Scientist: The target is the bacterial abortive infection protein AbiGII: MKLDLTTGDAITPREIEYTYLCIFSKKDIKIMAYPLETILAEKYETIIRRNITTTRMRDFYDLYILYKLKKDDIDYKILKEAIERTSEKRKSQEEMQDYEEIIEDIKEDSYLRSLWEVYFNENKYIGDLTFDRVVDVVIILSNRINEM

The starting minibinder is: GFKDMMEALYKFLEEARKAFKQGYITEKEYNDVANLILSIKEKGEKVTLRQFAKNPSVRAVFKALDKDEDLFERILAILREPMRSN

The predicted pose of the binder on its target:
């Protein structure tokens, strides 16, 4: 299984952890505790902020794969805080508040579905993964962070 | 306001023209975007980014912009601020 966070290159979940530790290592062990939630937060925020203008199906795939591989390791309090920090930095707090409408628009958007079909056909290694299943992960994460 | 939104939309139209000249979108797609922006100007009513981006030709321009992520993000930021809901 291949996972790509930043460059399009295939990397493993363990390599993701080392990459983020190198970036944040000027701080103590608290920084080491956040790499997964930071990655998830950045991907989630980008999907919501771009709304239906998004063309990066890789972000949906990356979010799904990270969730599938690491879901038992997710600290949702840390994830929520990471999303809040990311949205404040990128000035997307209004979009974060409108997440229900945005996710519904994404889910029902025929153009995004067609982009997923192109992405799927160009990346056969992802198997039978449907657009609905990758959007479901966005829904799951949004529900978990907004229940708090 | 409305004037700030129209300035952002004209910047988007300029990028659509470049995308058309580069062959990333069709002449019909470019003309559709131009006509949509003209219609918005004539109506004088503010529109949200979601309303604007539902147009298929607008979507084609965003896809063309995504060939350069920095450009995509700059144009998106320019549109988002004046096109926010009240």
């Amino acid at each position: 299984m291949k996972l790509d966070l930043t460059t399009g290159d295939a990397i493993t979940p363990r390599e993701i952890e080392y990459t983020y530790l190198c970036i944040f290592s000027k701080k103590d062990i608290k920084i080491m505790a956040y790499p997964l939630e930071t990655i998830l937060a950045e991907k989630y925020e980008t999907i919501i902020r771009r709304n239906i203008t998004t063309t990066r199906m890789r972000d949906f795939y990356d979010l799904y794969i990270l969730y599938k591989l690491k879901k038992d390791d997710i600290d949702y309090k840390i994830l929520k805080e990471a999303i809040e920090r990311t949205s404040e930095k990128r000035k997307s707090q209004e979009e974060m508040q409108d997440y229900e409408e945005i996710i519904e628009d994404i889910k029902e958007d025929s153009y995004l579905r067609s982009l997923w079909e192109v992405y799927f056909n160009e990346n056969k290694y992802i198997g039978d993964l449907t657009f609905d299943r990758v959007v479901d992960v966005v829904i799951i994460l949004s529900n978990r962070i907004n229940e708090m | 306001g409305f004037k700030d939104m129209m300035e952002a939309l004209y910047k988007f139209l300029e990028e659509a023209r470049k995308a058309f000249k580069q062959g990333y979108i069709t002449e019909k797609e470019y003309n559709d975007v131009a006509n949509l922006i003209l219609s918005i100007k004539e109506k004088g009513e503010k529109v949200t980014l979601r309303q604007f981006a539902k147009n298929p030709s607008v979507r084609a321009v965003f896809k063309a912009l995504d060939k350069d992520e920095d450009l995509f993000e700059r144009i998106l930021a320019i549109l988002r601020e004046p096109m926010r809901s009240n």

All structures and binding effects here, however plausible, are predicted rather than measured.

Evaluate Lys3Tyr, Glu73Asp and Leu76Met together: better binder, worse binder, or equivalent? The binder's Lys3 has no steady contact, Glu73 forms salt bridges with target Arg49 and Arg50, and Leu76 rests against that Arg50.

Colleague: A worse binder, by prediction, with no reliable pose. The shorter aspartate may struggle to reach both arginines. The starting design remains the current lead, on which each mutant is built.

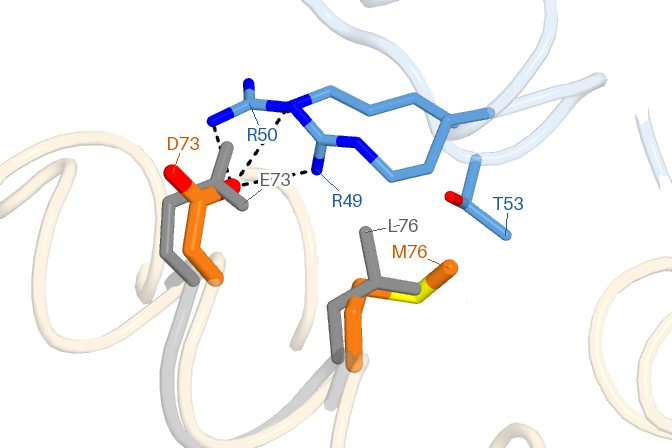
Glu73Asp and Leu76Met near target Arg49 and Arg50, with old side chains gray, new ones orange and target residues blue. Throughout, dashed lines are the polar contacts of just the one model drawn; a bond that most other predictions lack is treated as absent in the text.

Scientist: Suppose Lys54Tyr, Phe62Arg, Asp66His and Arg80Tyr were present. Lys54 grazes target Ile52, Phe62 touches target Thr53, Asp66 engages target Arg50 and Thr55, and Arg80 meets target Arg49, Lys91 and Glu95. Would the binder become poorer?

Colleague: Yes, far poorer in the prediction. Its placement is uncertain, but losing the charge pairs at 66 and 80 could contribute.

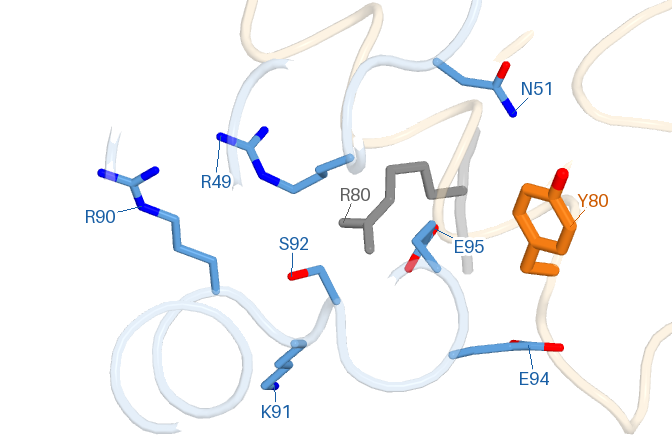
Arg80Tyr, overlaid on the earlier pose, near target Lys91 and Glu95.

Scientist: Does the Phe72Leu, Arg80Glu, Arg84Lys mutant improve binding? Phe72 lies against target Arg50, while both binder arginines pair with target Glu95 and hydrogen-bond to the target's Lys91 backbone.

Colleague: No, a large predicted regression, without a dependable structure. A glutamate at 80 would probably repel target Glu95.

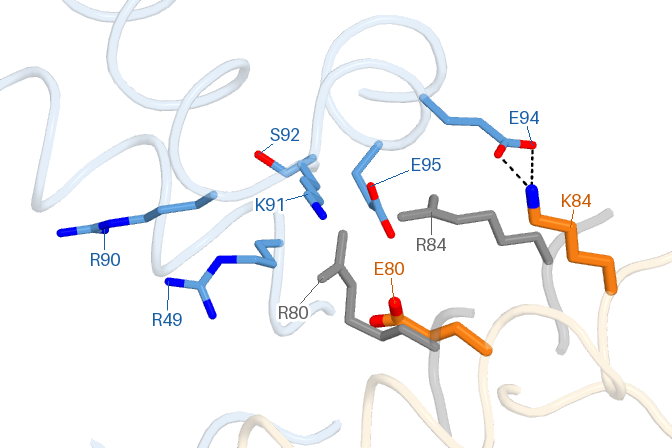
Arg80Glu and Arg84Lys near target Lys91, Glu94 and Glu95.

Scientist: Evaluate Glu73Gln, Glu81Tyr and Arg84Leu: better, worse, or equivalent? Glu73 pairs with two target arginines, Glu81 has no stable partner, and Arg84 pairs with target Glu94 and Glu95.

Colleague: Much worse, as modelled. The new contacts are unclear, though neutral residues at 73 and 84 cannot keep those salt bridges.

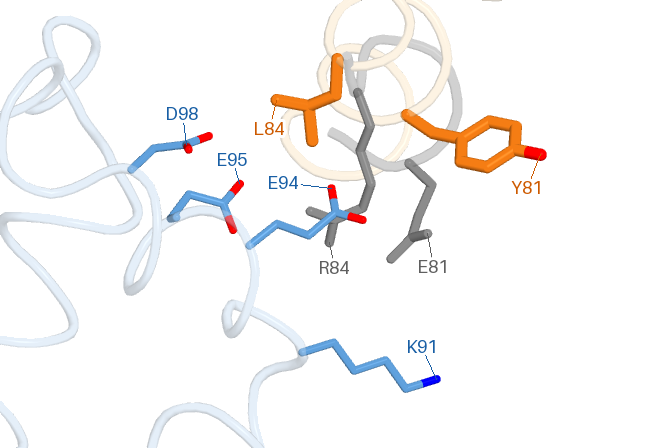
Arg84Leu and Glu81Tyr near target Glu94, Glu95 and Asp98.

Scientist: Suppose we had Arg59Leu, Asp66Tyr, Glu81Ala and Arg84Lys. Arg59 pairs with target Asp109, leans on target Tyr111 and hydrogen-bonds to the target's Ile52 backbone. Would binding be poorer?

Colleague: Yes, predicted binding is far poorer, with no trustworthy pose. Removing the charges at 59 and 66 plausibly loosens the binder's fourth helix from the target.

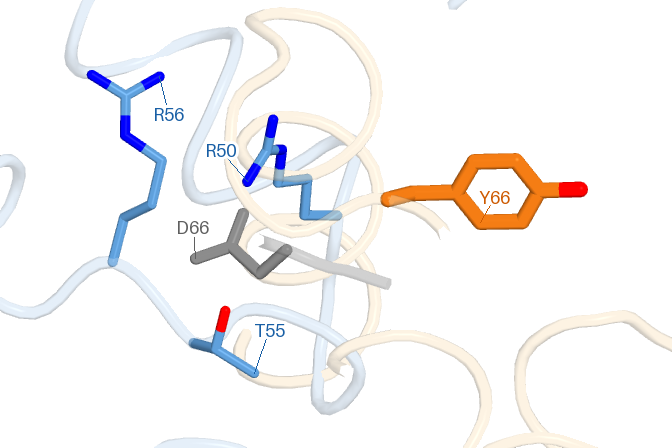
Asp66Tyr, overlaid on the earlier pose, near target Arg50, Thr55 and Arg56.

Scientist: Is Ala53Val, Phe72Trp, Leu76Phe and Arg80Lys an improvement? Ala53 touches target Ile52, while Phe72 and Leu76 both touch target Arg50.

Colleague: No, a computed regression. The geometry is unresolved, but three larger side chains may crowd the interface, and lysine has less reach than arginine.

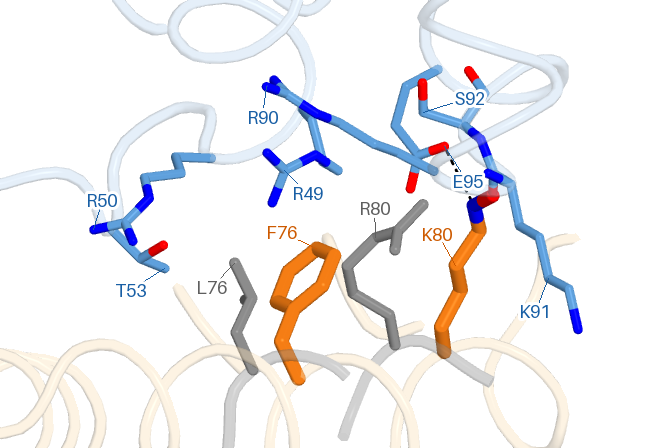
Arg80Lys and Leu76Phe near target Arg49, Arg50 and Glu95.

Scientist: Evaluate Asp66Asn, Phe72Glu and Arg80Asn: better, worse, or equivalent? Asp66 and Phe72 contact target Arg50, and Arg80 pairs with target Glu95.

Colleague: Far worse, by prediction. No clear pose emerges, but giving up salt bridges and aromatic packing together is a likely cause.

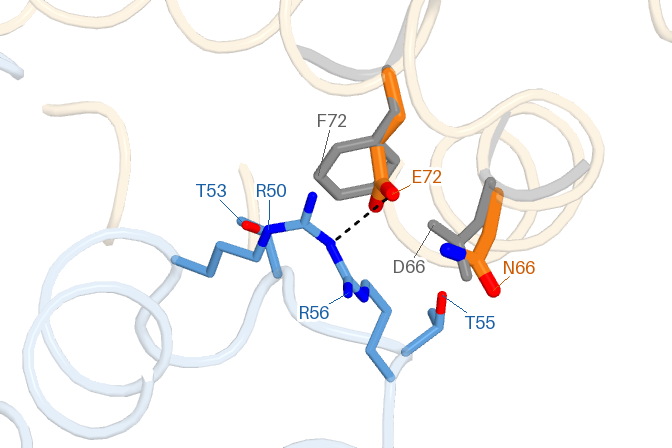
Asp66Asn and Phe72Glu near target Arg50 and Thr55.

Scientist: Suppose Arg59Tyr, Asp66Tyr and Arg80Tyr replaced the partners of target Asp109, Arg50 and Glu95, respectively. Would the binder become poorer?

Colleague: Yes, it is expected to be much poorer, and its position is doubtful. Tyrosine can hydrogen-bond, but presumably cannot stand in for these complementary charges.

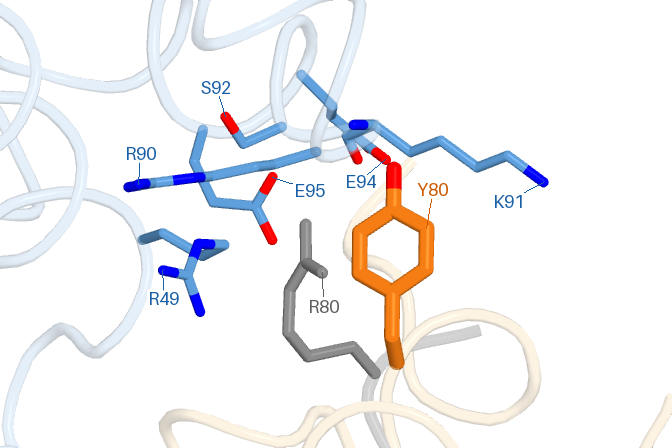
Arg80Tyr, overlaid on the earlier pose, near target Arg49, Lys91 and Glu95.

Scientist: Do Ala53Ser, Arg59Lys, Asp66Glu and Glu81Asp improve binding? The first three sites contact target Ile52, Asp109 and Arg50, respectively.

Colleague: No, a large modelled regression, although every charge is preserved. That suggests side-chain length and shape matter too, but there is no reliable structure to show how.

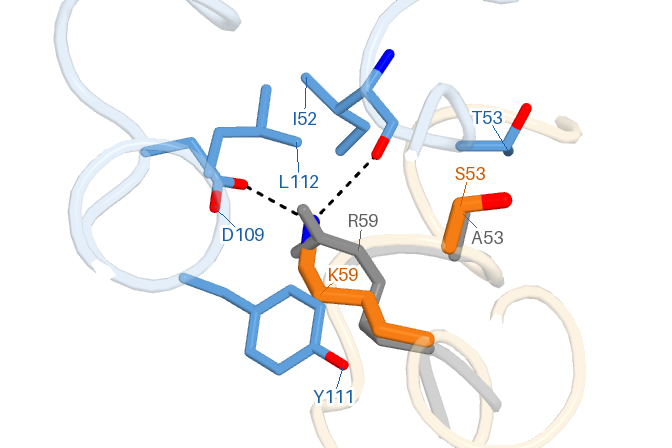
Arg59Lys and Ala53Ser near target Ile52, Asp109 and Tyr111.

Scientist: Evaluate Phe62Gln, Lys63Phe and Arg80Ser: better, worse, or equivalent? The original residues meet target Thr53, Leu115 and Glu95, respectively.

Colleague: Much worse in the prediction, with the pose unsettled. Losing the ring at 62 and the long, charged side chain at 80 may both hurt.

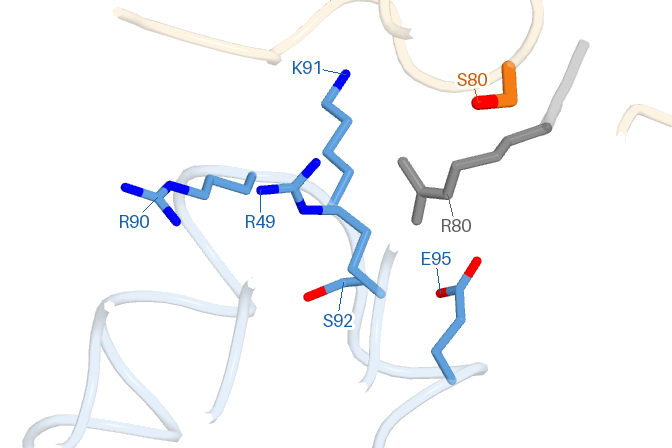
Arg80Ser near target Lys91 and Glu95.

Scientist: Suppose Leu38Glu, Arg50Lys, Lys63Glu and Leu76His were present. Leu38 has no steady contact, and the binder's own Arg50 pairs with target Glu101 and Asp105. Lys63 touches target Leu115, and Leu76 touches target Arg50. Would binding be poorer?

Colleague: No, it is predicted to be far better, and all four mutations enter the current lead. Lys50 keeps both salt bridges and also touches target Ile52. Glu63 nestles against target Thr55, Tyr111 and Leu115, hydrogen-bonding to the tyrosine. His76 rests on target Arg49 and hydrogen-bonds to target Thr53, while Glu38 stays unengaged. The added packing and hydrogen bonds probably help, though no single mutation can take the credit.

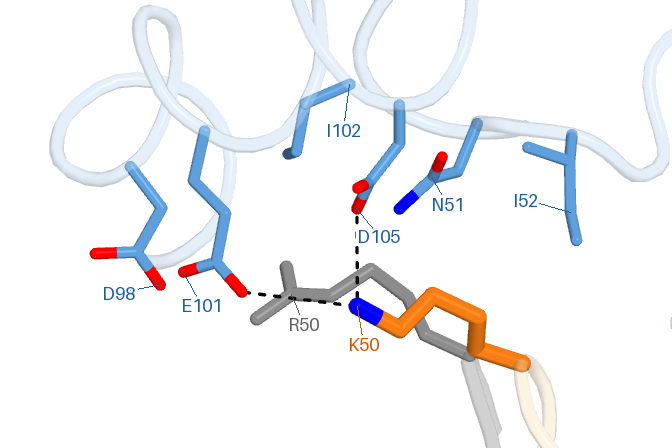
Binder Arg50Lys near target Ile52, Glu101 and Asp105.

Scientist: Does adding Asp70Pro, His76Tyr and Ser85Asn improve binding? His76 meets target Arg49 and Thr53, and the other two lack lasting contacts.

Colleague: Yes, a predicted improvement, and this becomes the current lead. Tyr76 hydrogen-bonds to the target's Arg49 backbone and lies against target Arg50. Asn85 only brushes target Asn51, and Pro70 has no steady partner. Elsewhere, Asp66 gains a salt bridge with target Arg56, while Arg84 loses its backbone hydrogen bond. Tyrosine may suit this spot by combining packing with a polar tip, and proline might steady the start of the fifth helix.

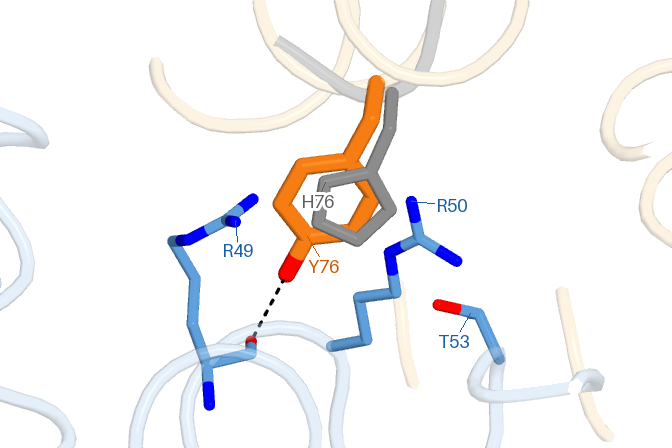
His76Tyr near target Arg49, Arg50 and Thr53.

Scientist: Evaluate Ala53Gly, Lys54Ile and Phe72Met: better, worse, or equivalent? Ala53 and Lys54 now both sit against target Ile52, and Phe72 against target Arg50.

Colleague: Far worse, as computed, with no dependable pose. Glycine may weaken the third helix and its packing, while methionine lacks a flat face to offer the arginine.

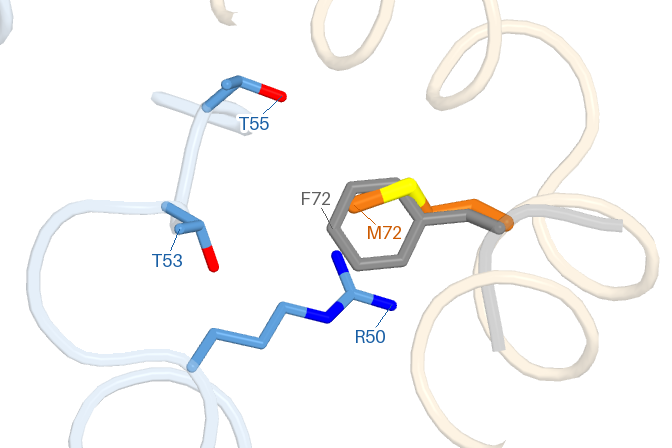
Phe72Met near target Arg50, Thr53 and Thr55.

Scientist: Suppose we had Lys50Arg, Glu63Asp and Glu69Asp. Lys50 meets target Ile52, Glu101 and Asp105; Glu63 meets target Thr55, Tyr111 and Leu115; and Glu69 pairs with target Arg50 and Arg56. Would binding be poorer?

Colleague: Yes, far poorer by prediction, even though the salt bridges survive. Arginine at 50 no longer touches target Ile52, and Asp63 keeps only target Thr55. Aspartate is probably too short to reach target Tyr111 and Leu115, which suggests that matching charges is not enough.

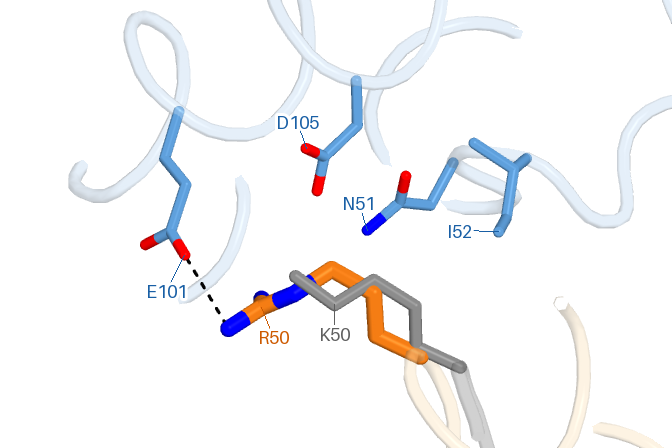
Binder Lys50Arg near target Ile52, Glu101 and Asp105.

Scientist: Is Leu49Phe, Arg59Leu, Tyr76Leu and Arg84Asn an improvement? Leu49 grazes target Thr53; Arg59 holds target Ile52, Asp109 and Tyr111; Tyr76 meets target Arg49 and Arg50; and Arg84 pairs with target Glu94.

Colleague: No, a modelled regression. Phe49 touches target Asn51 and Thr53, Leu59 touches target Thr53 and Tyr111, Leu76 stays on target Arg50, and Asn84 disengages. The new packing apparently cannot repay the lost salt bridges and backbone hydrogen bonds.

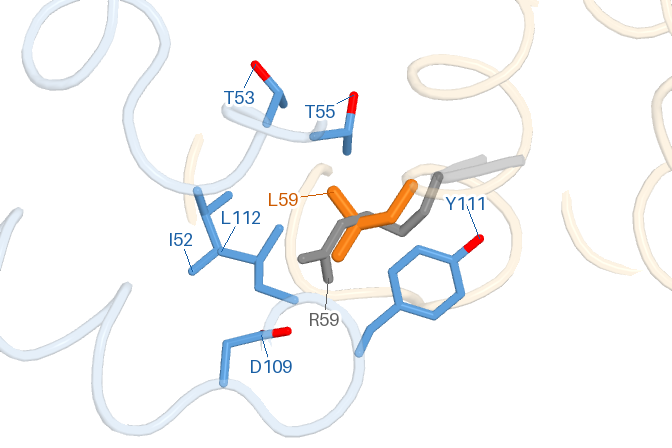
Arg59Leu near target Ile52, Asp109 and Tyr111.

Scientist: Evaluate Lys50Tyr, Ala53Ile and Glu73Asp: better, worse, or equivalent? Lys50 pairs with target Glu101 and Asp105, Ala53 touches target Ile52, and Glu73 pairs with target Arg49 and Arg50.

Colleague: Much worse, by prediction, and the placement is unclear. Tyrosine offers those target acids no positive charge, and isoleucine may be too bulky at 53.

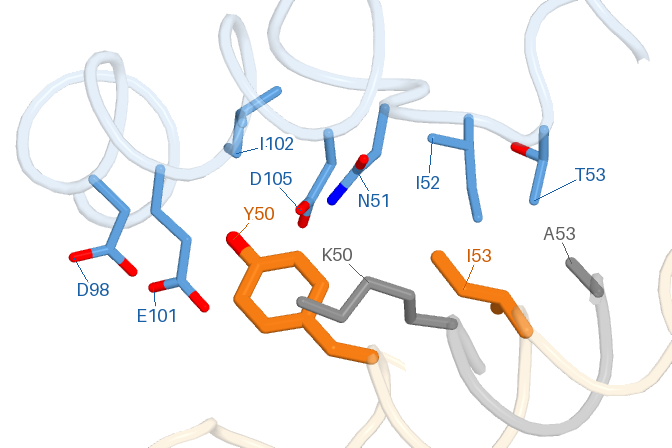
Lys50Tyr and Ala53Ile near target Ile52, Glu101 and Asp105.

Scientist: Suppose Leu49Met, Arg59Met and Asp66Asn were present. Leu49 skims target Thr53, Arg59 pairs with target Asp109, and Asp66 engages target Arg50, Thr55 and Arg56. Would the binder become poorer?

Colleague: Yes, poorer as modelled. Met49 has no stable contact, Met59 lies against target Thr53, Tyr111 and Leu112, and Asn66 only hydrogen-bonds to target Arg50. These neutral contacts seem to be weaker substitutes for the salt bridges.

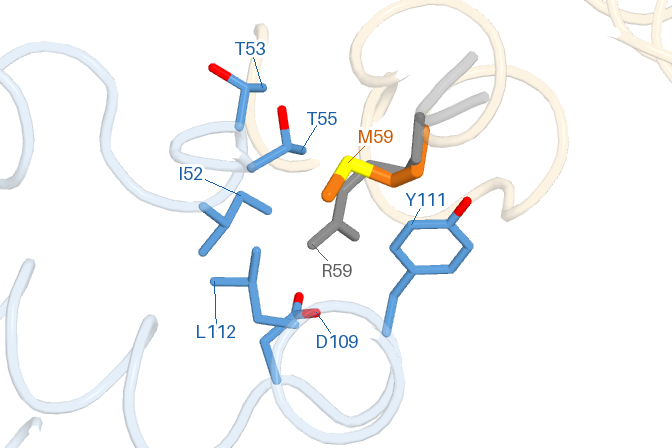
Arg59Met near target Asp109, Tyr111 and Leu112.

Scientist: Do Phe62Asp, Asp66Thr, Arg80Asn and Asn85Leu improve binding? The existing residues contact target Thr53, Arg50, Glu95 and, faintly, Asn51, respectively.

Colleague: No, a large predicted regression, without a reliable pose. Stripping the ring from 62 and the charges from 66 and 80 probably undermines several contacts at once.

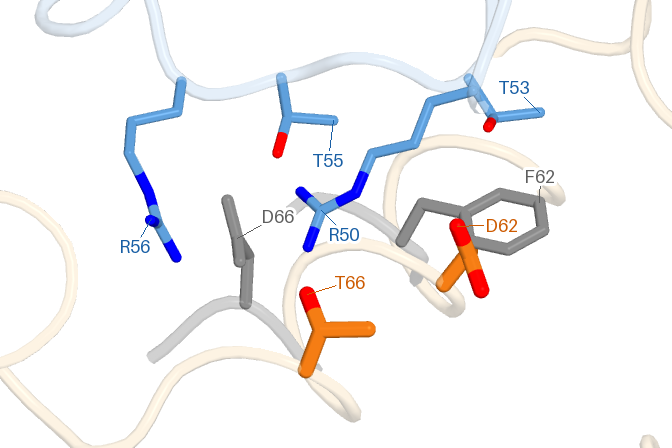
Asp66Thr and Phe62Asp, overlaid on the earlier pose, near target Arg50, Thr53, Thr55 and Arg56.

Scientist: Which design comes out best overall?

Colleague: The one carrying Leu38Glu, Arg50Lys, Lys63Glu, Asp70Pro, Leu76Tyr and Ser85Asn. Its interface is confidently modelled, and it is predicted to bind far better than the start: GFKDMMEALYKFLEEARKAFKQGYITEKEYNDVANLIESIKEKGEKVTLKQFAKNPSVRAVFEALDKDEPLFERIYAILREPMRNN

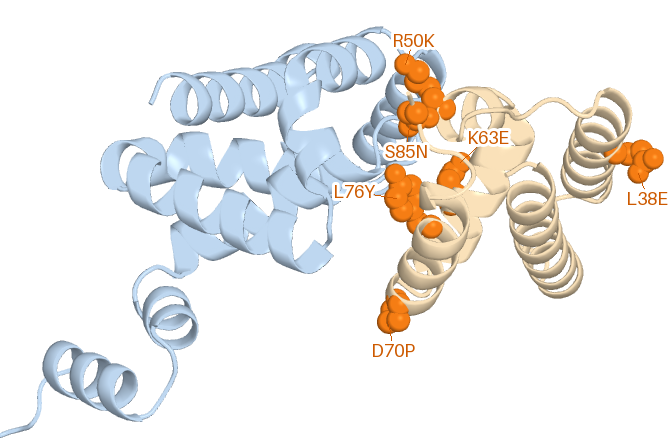
The final complex, with the target pale blue, the binder pale orange and side chains that differ from the start as orange spheres.

Scientist: What does this target want from a binder?

Colleague: The predictions favor acids at binder positions 66, 69 and 73, facing the target's cluster of Arg49, Arg50 and Arg56. They favor positive residues opposite the target's acids: Lys50 for Glu101 and Asp105, Arg59 for Asp109, Arg80 for Glu95, and Arg84 for Glu94.

For close fit, they favor small Ala53 against target Ile52, aromatic Phe62 and Phe72 against target Thr53 and Arg50, a glutamate at 63 that reaches target Tyr111, and a tyrosine at 76 that both packs and hydrogen-bonds.

Because the mutations come in groups, each preference is an inference. Taken together, the predictions argue against trading salt bridges for hydrophobic bulk, shortening the acids at 63 or 73, and assuming that side chains of the same charge are interchangeable.